Scientist: A phenylalanine on one helix of the target sits among three of the binder's side chains. The target is a Fido domain-containing protein from Actinomycetes, possibly just one domain of it: MIWTPEIIDIFRTYAAIYPEHPEVRDTGLLQSSVDRPRTTLFGTEQYPSIHDKAASILDSFCRNYSLVDGNKRCAWIAVELIYFRNLGAIWVAGDVAAYDLVIRASDSHLDVSDIAHDLRAGFSQTQS

The binder is a nanobody, numbered sequentially rather than by an antibody scheme, and it starts as: QVQLVESGGGLVQAGGSLRLSCAASGYTSGILVMGWYRQAPGKERELVAGILVGSGDTYYADSVKGRFTISRDNAKNTVYLQMNSLKPEDTAVYYCAAALRGYGGAKYWGQGTQVTVSS

Predicted starting complex, target first:
């Protein structure tokens, strides 16, 4: 079973990193963004891999604007939680590449599979 | 540079417990994650448990879930691995590891501490 975050997991992590609290603009869109990785159609998971799940929640947070501020921050937190909690993996491609990916997901028309490929390339378990 | 010093290894009977400690010193403000790897004779080193320094979120390998607990003392930059219900299969050299923020996964290793579980 692949773990994905709830709103509380994301907000708890946010509070550990940033001094302000996220202000919710639209509760329905927020819940929808968090639920997207678990989407099924006719009993079939739409985002079956960890990479697809992380990409789907990143995409939804960046596009839905469910928060007044911090949508990109919450999007990245959700991605980091998915990779760490399931794989013990962290982002190793550097801060510039992470920022560029989030901006491209927000501003460009990358689809979920493109985002998933870029996420897969940048996350790694620590190797000996 | 980051220096990691492990302690707490030893010989224990199956079903017993040990607590490993890893103290980090040097450039500790840049540490993103700390964790424990182990290597048994003739096997590759494997990730056992990890903890994100900022959020406190944890990861455990399936072979240790429910038996091992990783924790961190924020004030001392010290990470602990509480190992309960130990099995002979847990026998290995346990290494503390740390990875830095923003350096493409730059990694630091401790010297290792031997854990031996007798049947």
């Amino acid at each position: 079973m692949i773990w994905t975050p709830e709103i509380i997991d994301i907000f708890r992590t946010y509070a550990a990193i940033y001094p302000e609290h996220p202000e919710v603009r639209d509760t329905g869109l927020l819940q929808s963004s968090v639920d997207r990785p678990r989407t099924t159609l006719f009993g079939t998971e739409q985002y079956p891999s960890i990479h697809d799940k992380a990409a789907s929640i990143l995409d939804s947070f960046c596009r839905n604007y469910s928060l007044v501020d911090g949508n990109k921050r919450c999007a990245w937190i959700a991605v980091e939680l998915i990779y760490f909690r399931n794989l013990g993996a962290i982002w190793v491609a550097g801060d510039v590449a992470a920022y560029d990916l989030v901006i491209r997901a927000s501003d460009s028309h990358l689809d979920v599979s493109d985002i998933a490929h870029d996420l897969r390339a940048g996350f790694s378990q620590t190797q000996s | 540079q980051v220096q990691l010093v492990e302690s707490g290894g030893g010989l224990v009977q199956a079903g017993g417990s040990l607590r490993l400690s890893c103290a980090a010193s040097g450039y500790t403000s840049g540490i993103l994650v700390m964790g424990w790897y182990r290597q048994a004779p003739g096997k590759e080193r494997e990730l056992v448990a990890g903890i994100l320094v900022g959020s406190g979120d944890t990861y455990y390998a399936d072979s240790v879930k429910g038996r091992f607990t990783i924790s961190r003392d924020n004030a001392k930059n010290t990470v602990y691995l509480q190992m309960n219900s130990l099995k002979p299969e847990d026998t290995a050299v346990y290494y503390c590891a740390a990875a830095l923020r923003g350096y493409g996964g730059a990694k630091y290793w401790g010297q290792g501490t031997q854990v031996t579980v007798s049947s």

Colleague: That is target Phe84, met by the binder's Val33, Leu52 and Tyr59. Further along, the binder's framework Tyr37 hydrogen-bonds to Thr126 in the target's tail. Every structure and binding verdict here is computed, not measured.

Scientist: Take Leu32Lys+Lys107Arg. In the binder, Leu32 of CDR1 rests on target Ile90, and Lys107 of CDR3 on target Thr126. Would the pair help or hurt?

Colleague: Help, by prediction, so it becomes the running best. Lys32 forms a salt bridge with target Glu80, while Arg107 takes over contact with Ile90. Either could explain the gain.

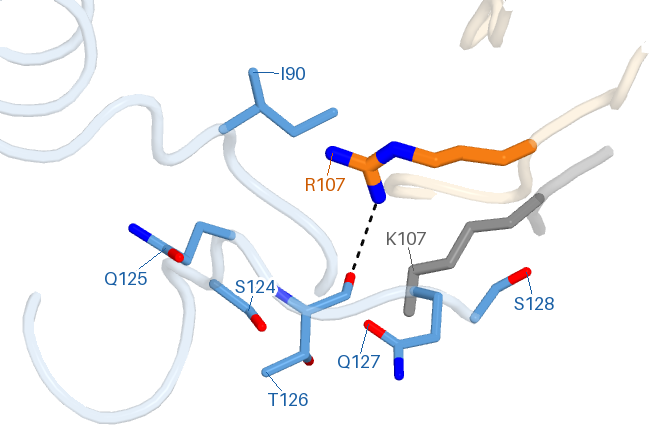
Lys107Arg near target Ile90 and Thr126, with the old side chain gray, the new one orange and target residues blue. In every panel, a dashed line is a polar contact in that particular model; the text counts only contacts that most of the models share.

Scientist: Leu52 in CDR2 lies against target Phe84, and Arg107 against target Ile90. Can the Leu52Val+Arg107Tyr variant out-bind the running best?

Colleague: No, it is predicted to fall far short, with no reliable binding pose. Valine may be too short to reach Phe84, or tyrosine may fit poorly.

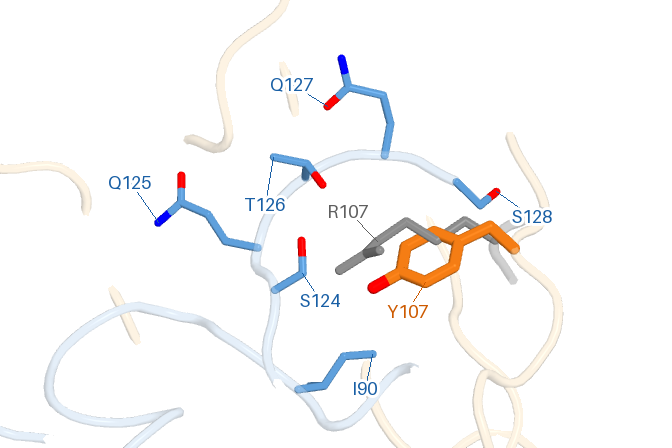
Arg107Tyr laid onto the earlier pose, near target Ile90 and Ser124 through Ser128.

Scientist: Gly105 in CDR3 grazes target Ile90, Trp91 and Val92. Is Gly105Asn expected to enhance or reduce affinity?

Colleague: Expected to reduce it. Asn105 meets Val92, and binder Arg107 gains contact with target Gln127. Perhaps a polar amide suits that hydrophobic patch poorly, or the loop needs glycine's flexibility.

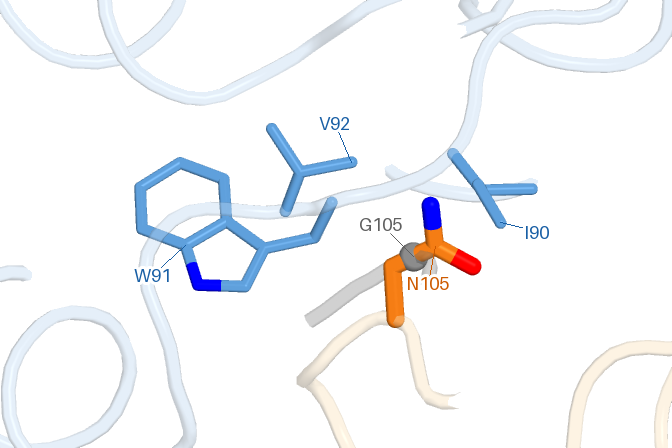
Gly105Asn beside target Ile90, Trp91 and Val92.

Scientist: Its neighbor Gly104 skims target Trp91 through Gly94. If the running best acquires Gly104Lys, which way would binding move?

Colleague: Probably nowhere; the prediction stays flat, and the edit is dropped. Lysine lies along target Val92 and Ala93, apparently finding room but no charged partner.

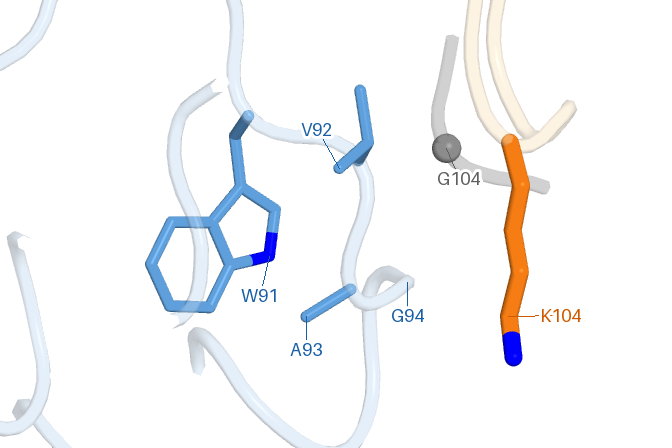
Gly104Lys beside target Trp91, Val92, Ala93 and Gly94.

Scientist: Gly54 in CDR2 only brushes target Ala16. Would Gly54Ala help or hurt?

Colleague: Help, in the model, and it is carried forward. The added methyl group reaches target Ile17, plausibly filling a small hydrophobic gap against that helix.

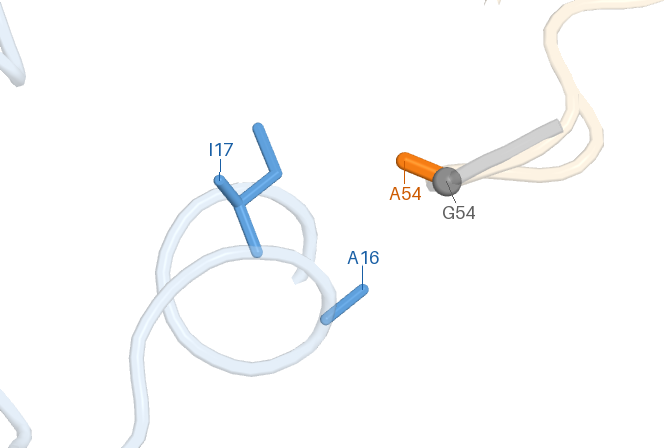
Gly54Ala beside target Ala16 and Ile17.

Scientist: Consider Leu52Ile+Gly102Tyr+Gly104Phe+Ala106Gly. Leu52 sits on target Phe84. In CDR3, Gly102 grazes target Asp95, Gly104 the stretch around target Val92, and Ala106 target Gln127. Can this variant beat the running best?

Colleague: No, it is predicted to be far weaker, and no dependable pose emerges. Two new rings may crowd the loop. It is also another variant with a beta-branched residue replacing Leu52, though neither isolates that edit.

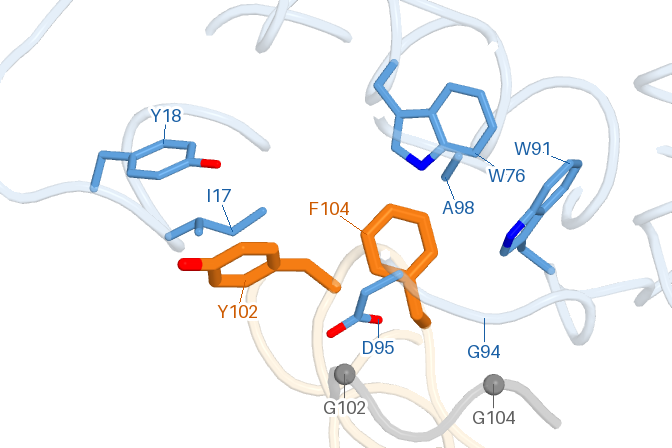
Gly104Phe and Gly102Tyr with target residues including Trp76, Trp91 and Asp95.

Scientist: What about Asp57Ser+Thr58Asn+Tyr59Ile+Ala106Gln? In CDR2, Asp57 salt-bridges target Arg85, Thr58 brushes target Phe84 and Arg85, and Tyr59 covers target Phe84 and Asn86 through Gly88. Ala106 grazes target Gln127. Enhancing or reducing?

Colleague: Expected to be sharply reducing, and the model cannot place the binder with confidence. Losing the broad tyrosine ring is a plausible cause, but four edits share the blame.

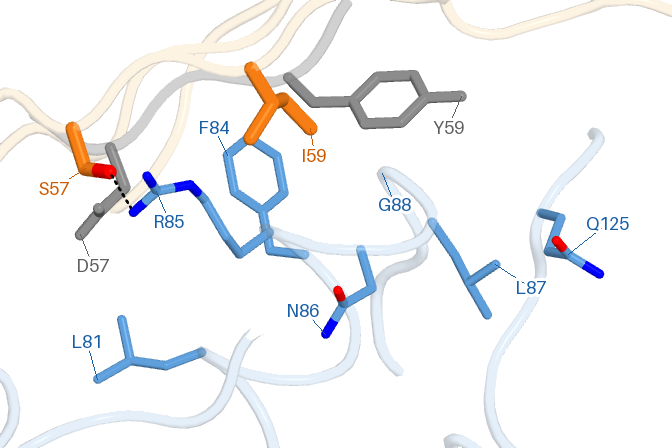
Tyr59Ile and Asp57Ser near target Leu81 and Phe84 through Gly88.

Scientist: Ala99, at the base of CDR3, makes slight contact with target Ile90. With Ala99Asp, where would binding go?

Colleague: Steeply downward, by prediction. Asp99 presses on Ile90, and binder Arg107 picks up target Thr126. A carboxylate against a hydrophobic side chain probably gives up water with no charged partner to compensate.

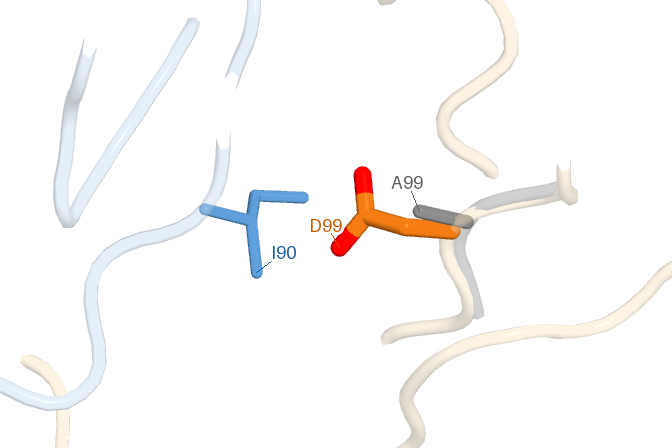
Ala99Asp beside target Ile90.

Scientist: Asp57 still pairs with target Arg85, and Ala106 still skims target Gln127. Would Asp57Phe+Ala106Tyr help or hurt?

Colleague: It is predicted to help, and both edits stay. Phe57 gives up the salt bridge and settles against target Trp3, Asp9 and Leu81. Tyr106 meets target Ile90 and makes a backbone hydrogen bond to Gln127. Binder Tyr59 trades contact with target Asn86 for a hydrogen bond to target Gln125. Burying more hydrophobic surface may outweigh the lost charge pair, though either ring could be responsible.

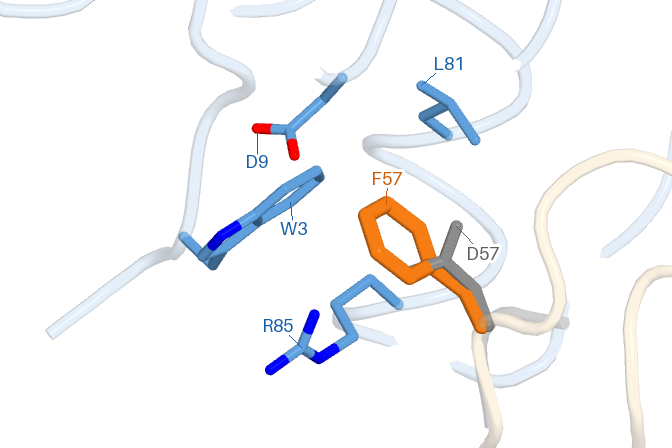
Asp57Phe among target Trp3, Asp9, Leu81 and Arg85.

Scientist: Ser55 in CDR2 leans on target Thr13. Can the Ser55Gly variant out-bind the running best?

Colleague: Yes, the model says it can, so it takes over. Gly55 only skims target Arg12, Thr13 and Ala16, while binder Tyr59 regains target Asn86. Removing the side chain may let the loop settle more comfortably against the helix.

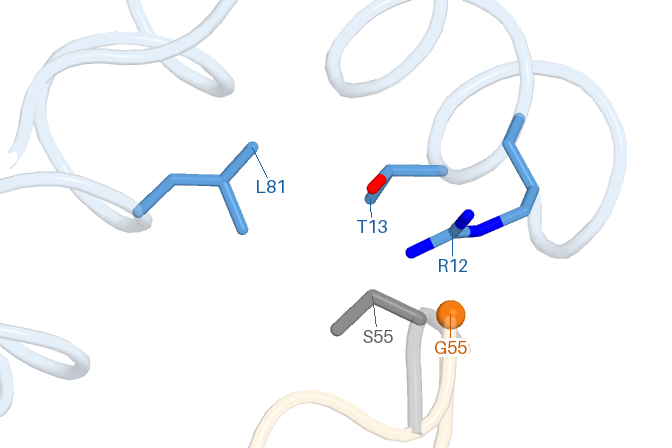
Ser55Gly near target Arg12, Thr13 and Leu81.

Scientist: In the current pose, CDR3's Tyr103 just grazes target Trp91, and Tyr106 only target Gln127. Is Tyr103Asn+Tyr106Leu expected to enhance or reduce affinity?

Colleague: Expected to do neither, so the running best stands. Neither replacement holds a lasting contact, which suggests both rings contribute little in this pose.

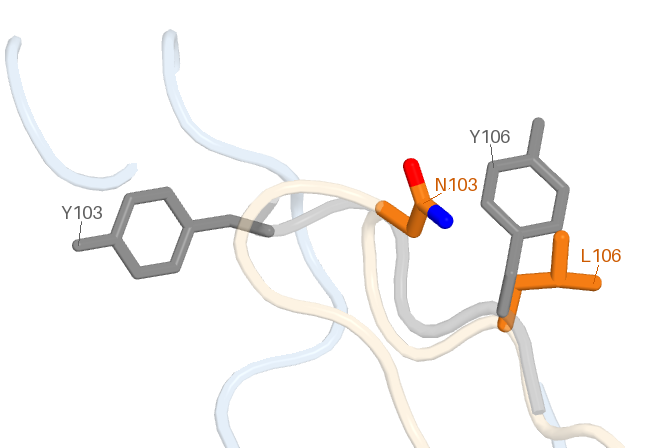
Tyr103Asn and Tyr106Leu, with the old binder laid onto the new pose and no target residue close enough to draw.

Scientist: Suppose the running best acquires Phe57Met+Tyr103His+Tyr106Gln+Arg107Asn. Phe57 contacts target Trp3, Asp9, Arg12 and Leu81, the two tyrosines remain marginal, and Arg107 by now has no stable partner. Which way would binding move?

Colleague: Upward, most likely, and all four are carried forward. Met57 fits against target Trp3, Leu81 and Arg85, while His103 and Gln106 touch little or nothing. Asn107 hydrogen-bonds to target Thr126 and the backbone of target Gln127. Binder Tyr37 swaps a bond to target Gln125's backbone for bonds to Thr126, and binder Gly105 pairs backbone to backbone with Gln127. A better-anchored target tail could explain the gain, but no edit is isolated.

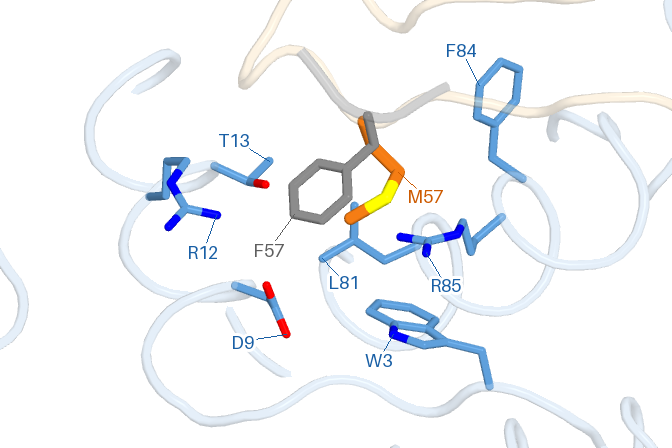
Phe57Met among target residues including Trp3, Leu81 and Arg85.

Scientist: Gln106 makes only glancing contact with target Gln127. Would Gln106Ala help or hurt?

Colleague: Neither, really, in the prediction, so Gln106 stays. Alanine grazes the same residue, implying that the longer side chain adds little.

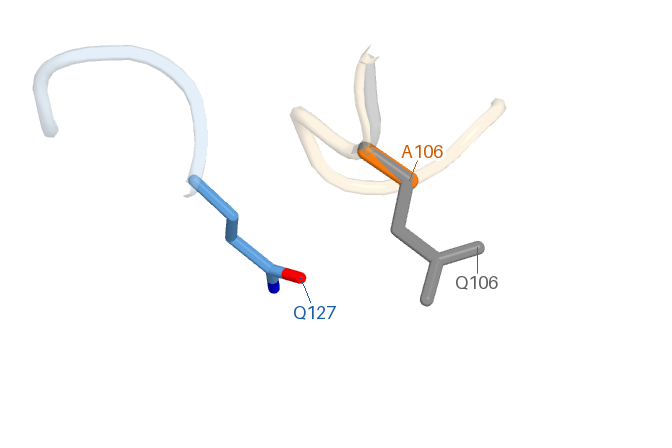
Gln106Ala beside target Gln127.

Scientist: Lys32Leu+Ala54Gly+Gly55Ser+Met57Asp restores four starting residues. On the target, Lys32 pairs with Glu80, Ala54 touches Ile17, Gly55 skims the helix around Thr13, and Met57 meets Trp3, Leu81 and Arg85. Can this variant out-bind the running best?

Colleague: No, it is modelled as far weaker. Leu32 returns to target Ile90, Gly54 loses Ile17, and Ser55 brushes Thr13 and target Ala16. Asp57 recovers the Arg85 salt bridge but loses Trp3. The drop fits the earlier gains from the single edits at 54 and 55, without showing each position's share.

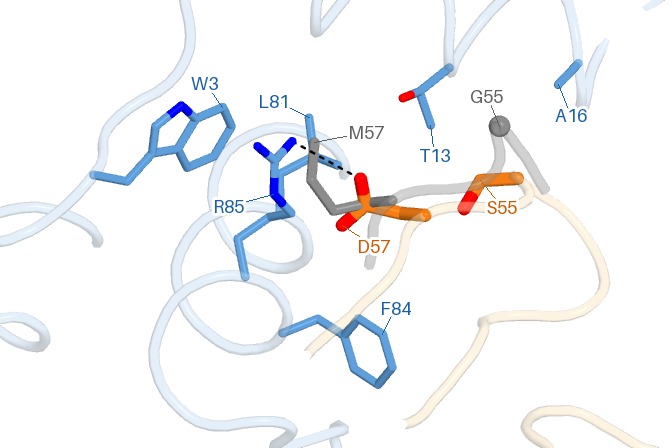
Met57Asp and Gly55Ser near target Trp3, Thr13, Leu81 and Arg85.

Scientist: Lys32 has its salt bridge to target Glu80, and Ile51 in CDR2 grazes target Phe84. Is Lys32Asn+Ile51Val expected to enhance or reduce affinity?

Colleague: Expected to do neither, and it is set aside. Asn32 loses the bridge and only brushes target Ile90, while Val51 still grazes Phe84. The bridge therefore looks dispensable, unless valine is compensating.

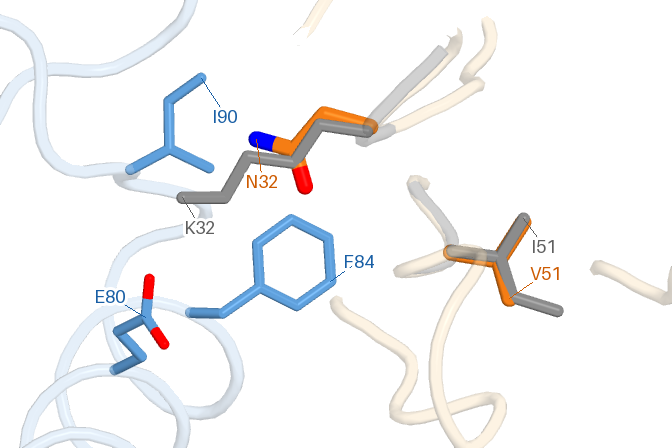
Lys32Asn and Ile51Val near target Glu80, Phe84 and Ile90.

Scientist: Gly55 skims target Arg12, Thr13 and Ala16, and Thr58 brushes target Phe84 and Arg85. With Gly55Asn+Thr58Arg, which way would binding move?

Colleague: Far downward, most likely. Asn55 gains a hydrogen bond to Thr13, and Arg58 keeps the same light contacts. But binder Ala54 loses target Ile17, and binder Tyr37 loses its bonds to target Thr126. A side chain at 55 may displace the binder, or Arg58 may be repelled by Arg85.

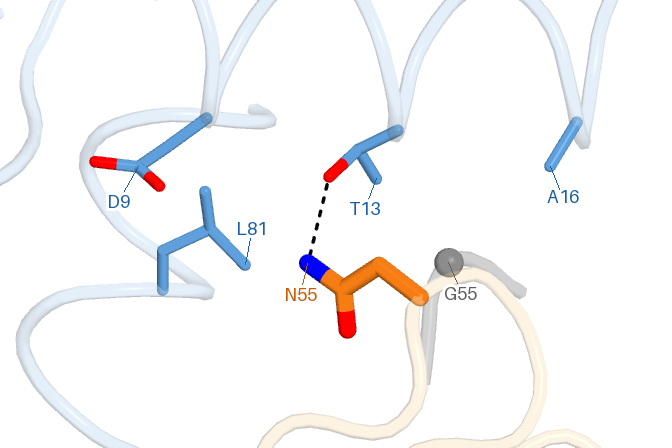
Gly55Asn near target Asp9, Thr13, Ala16 and Leu81.

Scientist: Tyr59 spreads across target Phe84, Asn86, Leu87 and Gly88. Would Tyr59Arg help or hurt?

Colleague: Hurt badly, by prediction. Arg59 covers much the same stretch and hydrogen-bonds to Phe84's backbone. Yet at the target's tail, binder Leu47 loses Gln125, and binder Tyr37 and Asn107 each lose a bond to Thr126. The flat ring probably seats the binder in a way that a flexible, charged chain cannot.

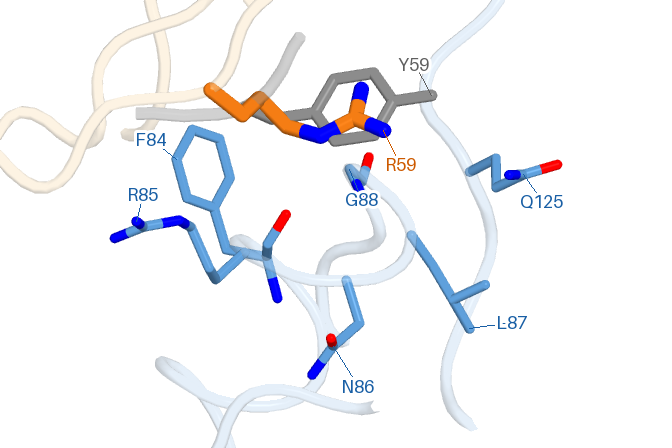
Tyr59Arg beside target Phe84 through Gly88 and Gln125.

Scientist: Which design comes out best overall?

Colleague: The one formed by Phe57Met+Tyr103His+Tyr106Gln+Arg107Asn, which also keeps Leu32Lys, Gly54Ala and Ser55Gly. It is predicted to bind far better than the start, with a confidently modelled interface: QVQLVESGGGLVQAGGSLRLSCAASGYTSGIKVMGWYRQAPGKERELVAGILVAGGMTYYADSVKGRFTISRDNAKNTVYLQMNSLKPEDTAVYYCAAALRGHGGQNYWGQGTQVTVSS

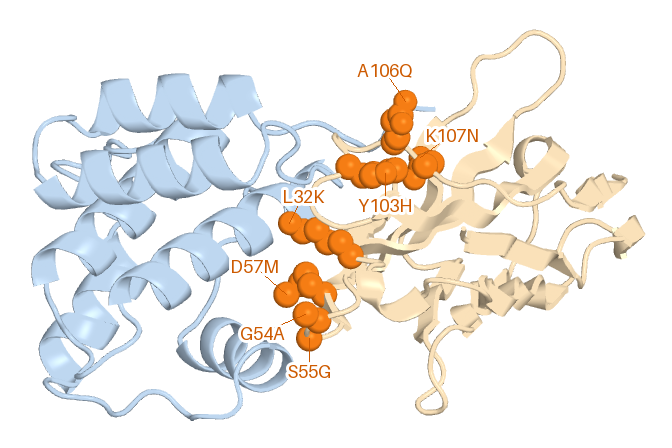
The whole final complex, with the target pale blue, the binder pale orange and side chains that differ from the start as orange spheres.

Scientist: So what does this target want from a binder?

Colleague: The predictions favor a hydrophobic core around target Phe84, supplied by binder Val33, Leu52 and especially Tyr59. Beside it, they favor alanine at binder position 54 against target Ile17, and glycine at 55. Position 57 appears to suit methionine or phenylalanine reaching target Trp3 and Leu81, although those edits always come with others. At the target's tail, the favored design hydrogen-bonds to Thr126 and Gln127 through binder Tyr37, Asn107 and the backbone of Gly105.

Binder positions 103 and 106 look tolerant, 104 accepts lysine, and the salt bridge from 32 seems optional. The predictions argue against aspartate at 99, asparagine at 105 and arginine at 59, and less certainly against replacing Leu52 or filling CDR3's glycine positions with rings. A new hydrogen bond is not favored when it comes at the cost of contacts across the rest of the site.